User: The target is an anti-sigma factor antagonist from Leptospiraceae: MVIRETSSNQVVVITIEGEVDLYNAKELKDILDDKMRKHQYEIVVNLEKVPFMDSSGIGTLVTAMYKLKKYHGNLKVCSVHGSVAKVFKMTGMESHLEVFDTEEMAVQSLISERNSHSD

The starting binder is an antibody Fv: VH: EVQLVESGGGLVQPGGSLRLSCAASGFTDDDQVMHWVRQAPGKGLEWVASIDIEIGLGYYADSVKGRFTISADTSKNTAYLQMNSLRAEDTAVYYCARLEVDSTTRTQNIYWGQGTLVTVSS VL: DIQMTQSPSSLSASVGDRVTITCRASQSIYNYLAWYQQKPGKAPKLLIYSASNLASGVPSRFSGSRSGTDFTLTISSLQPEDFATYYCQQFFDSPFGPDTFGQGTKVEIK

Co-folded model of the target and the binder:
């Protein structure tokens, strides 16, 4: 698993390349926790290059999203496809995580929430 | 080193309630998922519920949804199973279990408690 | 829901016998299958994780294999301490899914 980070309008974009499973999900968790320690509370996770993700990987994203909400932030996901989309549907985690077709849409959604009083 | 200890089992009438506890010790990471698994007398193992201890998010088997509530107190390293509207078919030994994964060696272990007996009889 | 069908439900064997137990998943679970041993009055003990990996402290006479959705636990030479009940468990959808265990296989002394 390779993880790249970029920043756009104070939104951190984490791009994952490779499979995410129970053995490497801790690496992803540690990176997300590090963003919180650095006061970076608005995160997009781009799954375009992720051919496989199990329930441990999805659970890591859900956990991070709820932790970020405690800091008035959020985590959103984009570019889910193939077997990953099936696991999201099978687990019902679409009710917890907002999924967007593109990175731009996910980033823009976070910016809209930032500008809202209800967030 | 690592231990899970269940408590709170006992005899209860149908429609009654019990609260089970699972106390964890020796674990170094508080983001682990805790599971409840039950075993009716002379029967197999059945998953009941799980909780993400870090955020308190619970997941349930269809057979217990709406009747059982799983929760956690991270300051006490303890998971709870609140069992309401108990039925005779809920009679079982209830185990708690926790998966541990070593990402470096790509190995797994699962720790089980000793079990606590719940008897639901009229 | 992912269903696990375990067979046989029981078997009788002698010390030294080769014993084979199977589980079939109702859909692909990849290698997300564990095997457990349980003796009366005791909690289950992990034998095999990820379909084929031997857990720590488990004797090498135990092995696991996968062919598609069919999983096999093998005891190459049965020992007196191996008389127990064996369960498979899928964990592909854990913690989200119910009914993740096979029905169990009781191995009895002949």
């Amino acid at each position: 698993m390779v993880i790249r980070e970029t920043s756009s309008n104070q939104v951190v974009v984490i791009t994952i390349e490779g499979e995410v499973d129970l053995y490497n999900a801790k690496e992803l968790k540690d990176i997300l926790d590090d963003k919180m320690r650095k006061h970076q509370y608005e995160i997009v996770v781009n799954l375009e290059k992720v051919p496989f993700m199990d329930s441990s990987g999805i659970g890591t994203l859900v956990t991070a999203m709820y932790k970020l909400k405690k800091y008035h932030g959020n985590l959103k996901v984009c570019s889910v496809h193939g077997s990953v989309a099936k696991v999201f549907k099978m687990t019902g985690m679409e009710s917890h995580l907002e999924v967007f077709d593109t990175e731009e849409m996910a980033v823009q959604s976070l910016i809209s929430e930032r500008n809202s009083h209800s967030d | 080193e690592v231990q899970l200890v269940e408590s709170g089992g006992g005899l209860v009438q149908p429609g009654g309630s019990l609260r089970l506890s699972c106390a964890a010790s020796g674990f170094t990471d508080d983001d682990q998922v805790m599971h409840w698994v039950r075993q009716a007398p002379g029967k197999g193992l059945e998953w009941v519920a799980s909780i993400d201890i870090e955020i308190g998010l619970g997941y349930y088997a269809d057979s217990v949804k709406g009747r059982f509530t799983i929760s956690a107190d991270t300051s006490k390293n303890t998971a709870y199973l609140q069992m309401n509207s108990l039925r005779a078919e809920d009679t079982a030994v209830y185990y708690c279990a926790r998966l541990e994964v070593d990402s470096t060696t790509r190995t797994q272990n699962i720790y089980w408690g000793q079990g606590t007996l719940v008897t639901v009889s009229s | 829901d992912i269903q696990m069908t375990q067979s046989p439900s029981s078997l009788s064997a002698s010390v030294g016998d080769r014993v084979t137990i199977t589980c079939r998943a109702s859909q692909s679970i990849y290698n997300y299958l564990a095997w457990y041993q349980q003796k009366p009055g005791k909690a289950p003990k992990l034998l095999i994780y990820s379909a084929s990996n031997l857990a720590s402290g488990v004797p090498s006479r135990f092995s696991g294999s996968r062919s598609g959705t069919d999983f096999t636990l093998t005891i190459s030479s049965l020992q007196p301490e191996d008389f127990a009940t064996y369960y498979c468990q899928q964990f592909f959808d854990s913690p989200f899914g119910p009914d993740t265990f096979g029905q169990g296989t009781k191995v009895e002394i002949k």

Where do they meet?

Expert: The site spans helices and loops. The heavy chain reaches Leu22, Tyr23 and a helical face bearing Thr63, Tyr66 and Lys67, while the light chain covers Phe52, Asp54, Ser55 and the area around Met90. Target residues have no prefix; H: and L: mark the binder's heavy and light chains, each numbered sequentially. All structures and binding outcomes here are computational estimates, with no measurement behind them.

User: Taking the start as the template, the best design so far, what does phenylalanine in place of L:Tyr30 do?

Expert: This CDR-L1 tyrosine rests against Phe52. The mutant ranks about level, so the template stays. Phenylalanine keeps the same contact, suggesting that the hydroxyl adds little here.

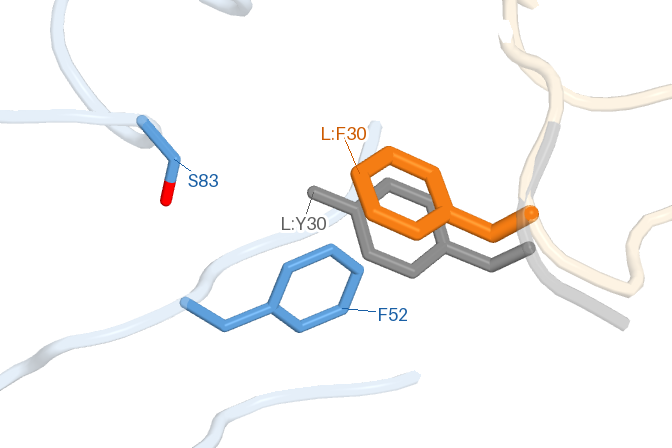
Phenylalanine in place of L:Tyr30, with the old side chain gray, the new one orange, and target residues Phe52 and Ser83 blue. Dashes in these pictures mark polar contacts in a single prediction; the text counts only contacts that most of the models share.

User: What about proline in place of H:Thr107, with phenylalanine in place of L:Tyr32?

Expert: H:Thr107 in CDR-H3 grazes Tyr23. L:Tyr32 in CDR-L1 lies against Leu22, Phe52 and Asp54, hydrogen bonding to the aspartate. The predicted loss is large. No reliable pose emerges, so a constrained loop and a missing hydrogen bond are only possible causes.

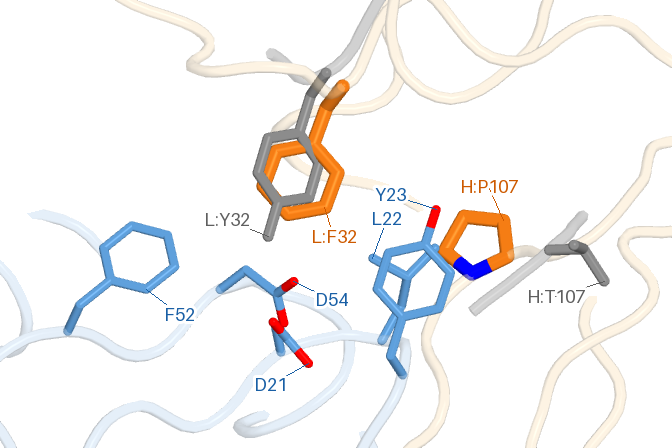
Proline in place of H:Thr107 and phenylalanine in place of L:Tyr32, overlaid on the template's pose with Leu22, Tyr23, Phe52 and Asp54.

User: And phenylalanine in place of H:Val33?

Expert: This CDR-H1 valine has no consistent contact with the target. The mutant ranks far worse and cannot be placed with confidence. Contacts do not explain this, though a bulky ring might disturb the antibody's own loop packing.

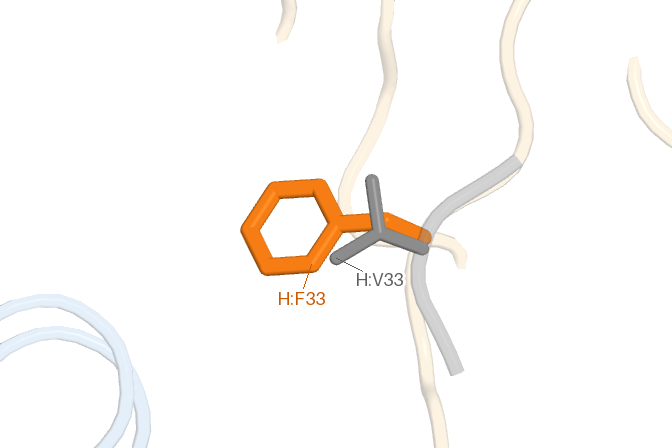
Phenylalanine in place of H:Val33, overlaid on the template's pose, with no target residue near enough to draw.

User: How about threonine in place of L:Ser50 and leucine in place of L:Asp93?

Expert: L:Ser50 in CDR-L2 hydrogen bonds to Tyr23, while L:Asp93 in CDR-L3 only brushes Ser55 and Met90. The modelled interface improves, and both edits enter the template. Threonine keeps the Tyr23 bond, and leucine packs against Met90 and makes a backbone hydrogen bond to Ser55, although H:Asp52 loses its bond to Thr63. A nonpolar side chain plausibly suits the methionine better than a carboxylate does, but the two edits are not separated.

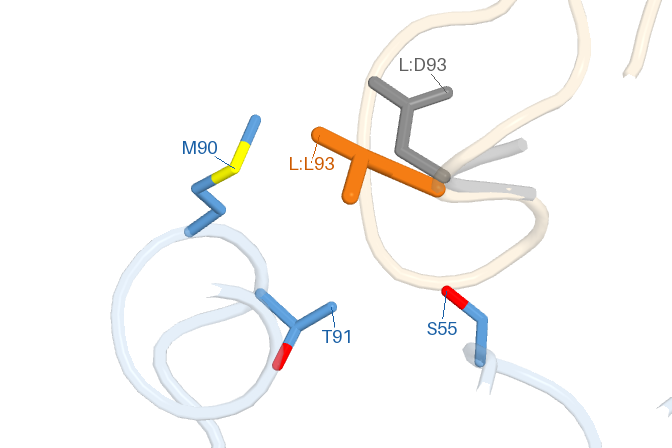
Leucine in place of L:Asp93, with Ser55, Met90 and Thr91.

User: What happens with tyrosine in place of H:Glu54 and serine in place of L:Leu93?

Expert: H:Glu54 in CDR-H2 touches Thr63 and forms a salt bridge with Lys67; the leucine engages Ser55 and Met90. This mutant is expected to be a weaker binder. Tyrosine still meets Thr63 and Lys67 but cannot pair charges, and serine hardly reaches the leucine's partners. Either loss could be responsible, even though L:Phe92 gains contact with Phe52.

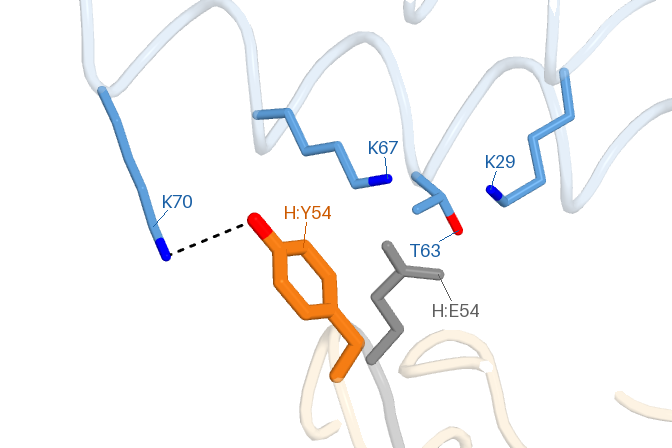
Tyrosine in place of H:Glu54, with Lys29, Thr63, Lys67 and Lys70.

User: What does aspartate in place of L:Tyr30 do?

Expert: The tyrosine's partner is still Phe52. The modelled interface deteriorates. Aspartate only skims that ring, and its charge may be unwelcome beside a nonpolar surface.

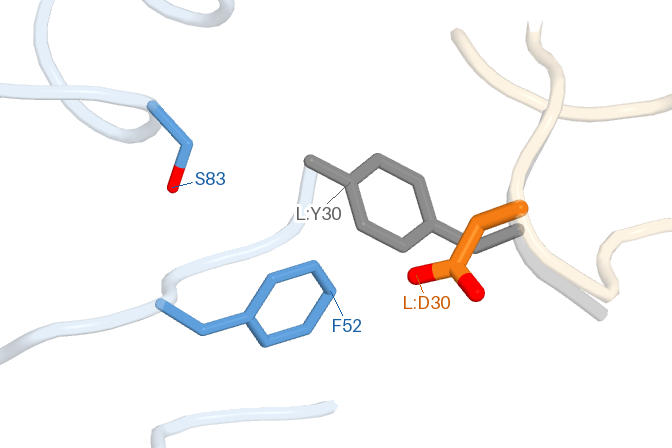
Aspartate in place of L:Tyr30, with Phe52 and Ser83.

User: And phenylalanine in place of L:Tyr32 on its own?

Expert: The tyrosine touches Leu22, Phe52 and Asp54 and hydrogen bonds to Asp54. The result is a large predicted loss. Phenylalanine keeps the packing but lacks the bond. Elsewhere, H:Gln108 leaves Leu22, while H:Asp52 and L:Phe92 gain contacts. Since the edit removes only a hydroxyl, its bond to the target's carboxylate is probably important.

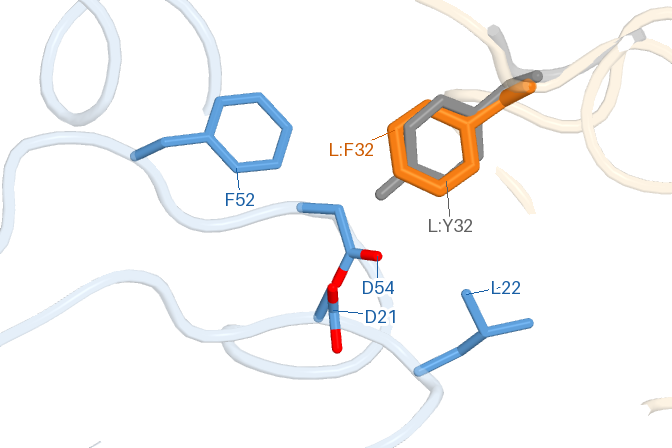
Phenylalanine in place of L:Tyr32, with Asp21, Leu22, Phe52 and Asp54.

User: What about histidine in place of H:Asp31, with serine in place of L:Thr50?

Expert: In this template, H:Asp31 in CDR-H1 has no lasting partner, and L:Thr50 hydrogen bonds to Tyr23. The mutant ranks better and becomes the template. Histidine just brushes Ser56, the restored serine only grazes Tyr23, and L:Leu93 adds contact with Thr91. These small shifts neither clearly explain the gain nor assign it to one edit.

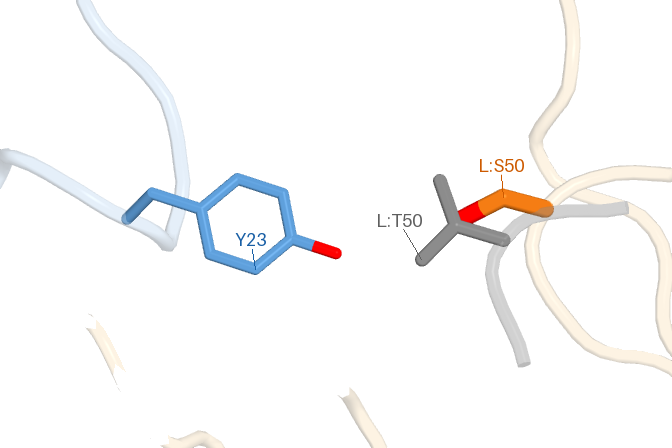
Serine in place of L:Thr50, with Tyr23.

User: How does tyrosine in place of H:Leu57 fare?

Expert: This CDR-H2 leucine has no stable target contact in the current template. The prediction is about unchanged, and the template stays. Tyrosine reaches His96, but salt bridges from H:Glu54 to Lys29 and from H:Arg106 to Asp21 disappear, perhaps offsetting the new packing.

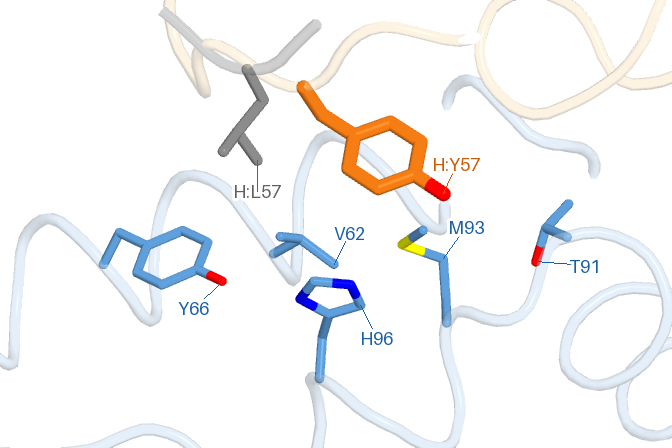
Tyrosine in place of H:Leu57, with Val62, Tyr66, Met93 and His96.

User: What about proline in place of H:Val101 and leucine in place of L:Phe92?

Expert: H:Val101 in CDR-H3 sits against Leu22 and Tyr23. L:Phe92 in CDR-L3 contacts Phe52, Val87 and Met90, with a backbone hydrogen bond to Ser55. The pair ranks worse. Proline retains only Leu22, leucine keeps just Met90 and the backbone bond, and H:Asp30 loses its hold on Lys26. Thinner nonpolar packing at either edited position could account for the result.

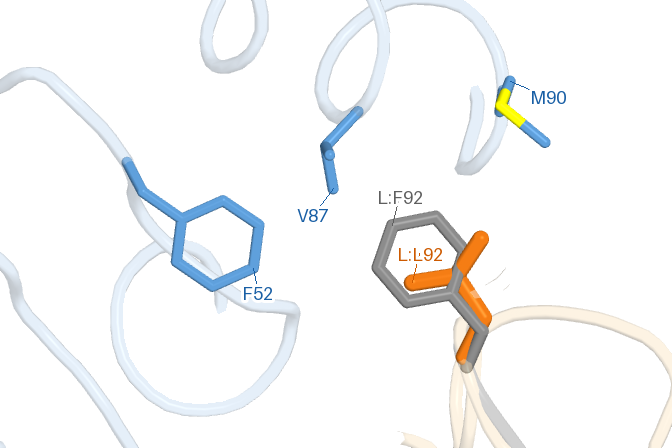
Leucine in place of L:Phe92, with Phe52, Val87 and Met90.

User: And glutamate in place of H:Ser103, with isoleucine in place of L:Phe92?

Expert: H:Ser103 in CDR-H3 touches Tyr23, and the phenylalanine spans Phe52, Val87 and Met90. A weaker binder is expected. Glutamate keeps Tyr23 and adds Lys26, whereas isoleucine, like leucine, holds Met90 and the Ser55 bond but misses Phe52 and Val87. Among other shifts, H:Glu54 leaves Thr63 and nears the like-charged Asp33. The repeated pattern suggests that smaller aliphatic groups cannot match the ring's reach, though neither is tested alone.

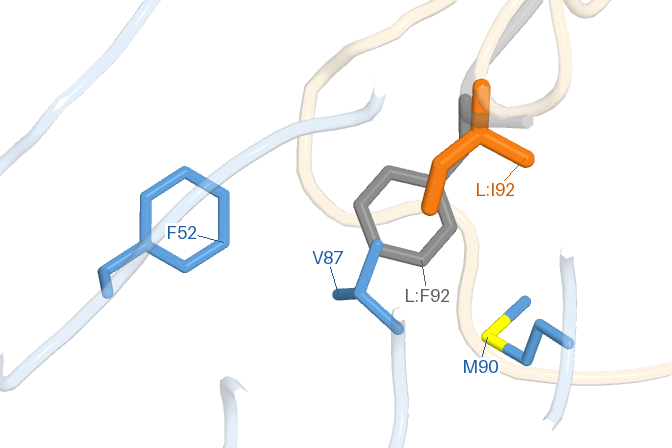
Isoleucine in place of L:Phe92, with Phe52, Val87 and Met90.

User: What comes of asparagine in place of H:His31 and glycine in place of L:Leu93?

Expert: The histidine lightly touches Ser56; the leucine lies against Met90 and Thr91 and has a backbone bond to Ser55. There is a predicted loss. Asparagine finds no regular partner, and glycine leaves only faint contacts. As with serine at this position, both the packing and the backbone bond fade, so leucine may help seat the loop. The heavy-chain edit could also contribute.

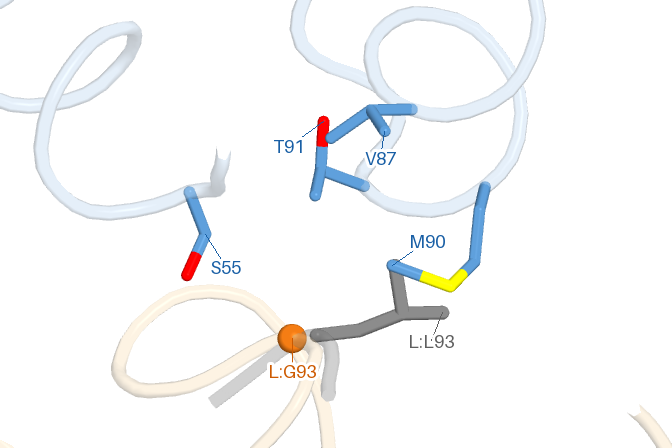
Glycine in place of L:Leu93, with Ser55, Val87, Met90 and Thr91.

User: How about alanine in place of L:Tyr30 and arginine in place of L:Tyr49?

Expert: L:Tyr30 leans on Phe52, and the framework residue L:Tyr49 skims Tyr23. The modelled interface deteriorates sharply. Neither new residue keeps a target contact, and the salt bridge from H:Asp30 to Lys26 goes, although L:Ile2 picks up Met90. Lost packing, a new framework charge or both might be the cause.

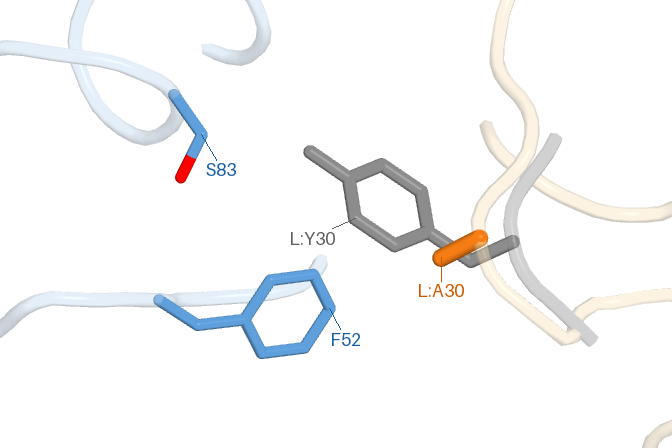
Alanine in place of L:Tyr30, with Phe52 and Ser83.

User: What does glutamate in place of H:Asp30 do?

Expert: This CDR-H1 aspartate lies against Lys26 and forms a salt bridge with it. The ranking hardly moves, so aspartate stays. The longer glutamate makes no persistent contact, which suggests that this bridge contributes little.

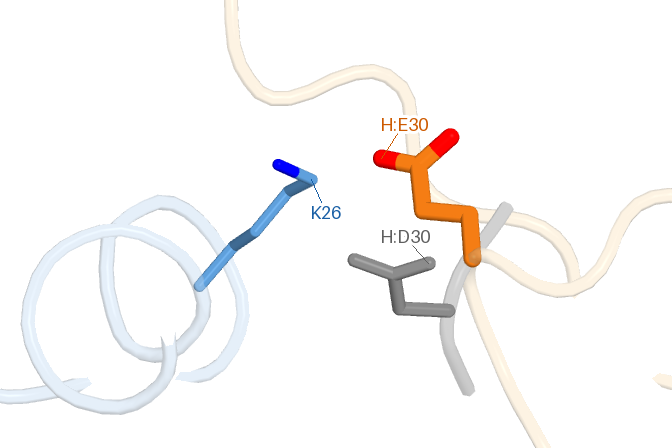
Glutamate in place of H:Asp30, with Lys26.

User: And phenylalanine in place of L:Tyr32, with aspartate in place of L:Ser94?

Expert: The tyrosine contacts Phe52 and hydrogen bonds to Asp54, while L:Ser94 in CDR-L3 grazes Ser55. The mutant ranks far worse. There is no trustworthy pose to read contacts from. Losing the hydroxyl is already very costly alone and may suffice here, leaving the aspartate's effect unknown.

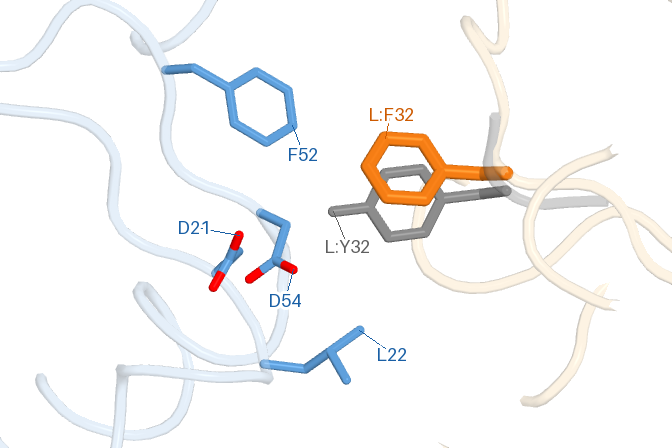
Phenylalanine in place of L:Tyr32, overlaid on the template's pose with Asp21, Leu22, Phe52 and Asp54.

User: What about methionine in place of H:Asp52?

Expert: This CDR-H2 aspartate bonds to Thr63 in some earlier models but has no steady partner in the template. The edit brings a predicted gain and is carried forward. Methionine settles against Gly59 and Val62. Elsewhere, H:Glu54 gains packing with Lys67, H:Tyr59 hydrogen bonds to His96, and L:Phe96 reaches Ile58. A flexible nonpolar side chain probably fits the helix surface left open by glycine better than a short, charged one.

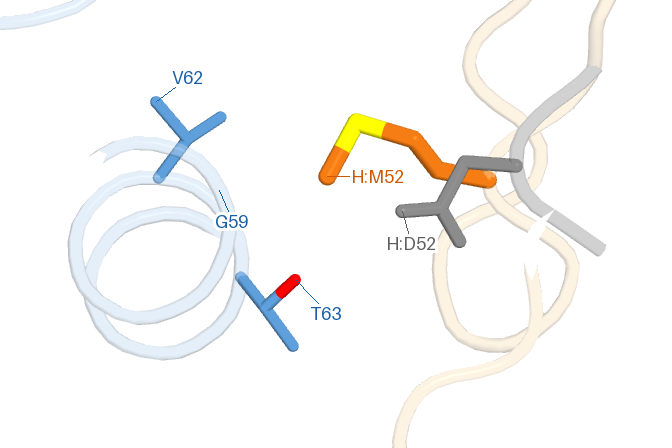
Methionine in place of H:Asp52, with Gly59, Val62 and Thr63.

User: And glutamine in place of H:Tyr59, with proline in place of L:Tyr30?

Expert: H:Tyr59 in CDR-H2 has that bond to His96, and L:Tyr30 meets Phe52. The mutant ranks about the same, leaving the template unchanged. Neither new residue holds a contact, H:Leu57 leaves Tyr66, and L:Phe96 leaves Ser55. The contacts do not explain this tolerance, but it suggests that a ring at L:30 is not essential.

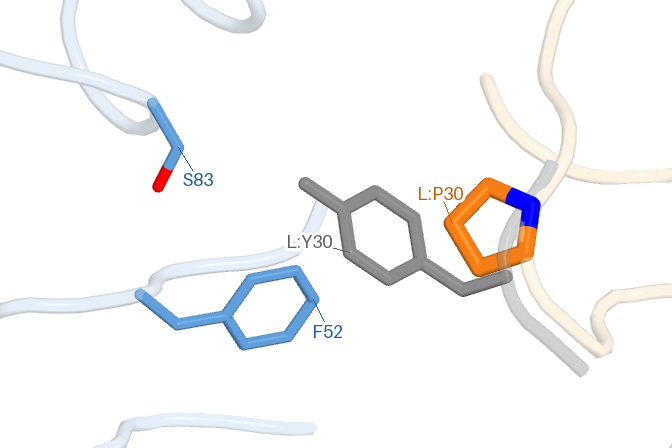
Proline in place of L:Tyr30, with Phe52 and Ser83.

User: Which design is best overall?

Expert: It is the template that carries H:Met52: VH: EVQLVESGGGLVQPGGSLRLSCAASGFTDDHQVMHWVRQAPGKGLEWVASIMIEIGLGYYADSVKGRFTISADTSKNTAYLQMNSLRAEDTAVYYCARLEVDSTTRTQNIYWGQGTLVTVSS VL: DIQMTQSPSSLSASVGDRVTITCRASQSIYNYLAWYQQKPGKAPKLLIYSASNLASGVPSRFSGSRSGTDFTLTISSLQPEDFATYYCQQFFLSPFGPDTFGQGTKVEIK

It differs from the start by histidine in place of H:Asp31, methionine in place of H:Asp52 and leucine in place of L:Asp93. It ranks far better than the start, with a confidently predicted interface in which H:His31 rests against Lys29 and Thr60. Of the retained edits, only the methionine is tested alone.

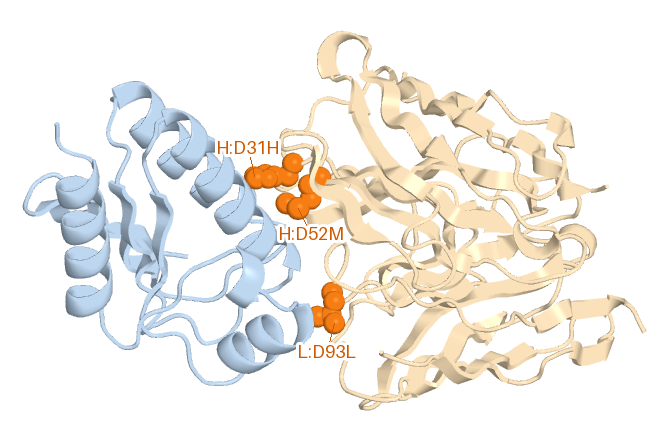
The whole final complex, with the target pale blue, the binder pale orange and the side chains that differ from the start as orange spheres.

User: What does this target want from a binder?

Expert: The predictions favor broad nonpolar packing around a specific hydrogen bond. The clearest preferences are tyrosine at L:32, donating that bond to Asp54, and methionine at H:52, covering Gly59 and Val62.

Paired edits point less firmly to an aromatic ring at L:92 near Val87, leucine at L:93 against Met90 and Thr91, valine at H:101 against Leu22 and Tyr23, and glutamate at H:54 between Lys29 and Lys67. L:Phe96 packs widely and H:Gln108 hydrogen bonds to Tyr23 in the model, though neither is varied. H:30 and H:57 tolerate the substitutions tried.

The predictions argue against removing the L:Tyr32 hydroxyl, putting a bulky ring at H:33 or placing aspartate at L:30, and more tentatively against shrinking the side chains at L:92 and L:93. Acidic groups appear better suited to the target's lysines than to its nonpolar patches.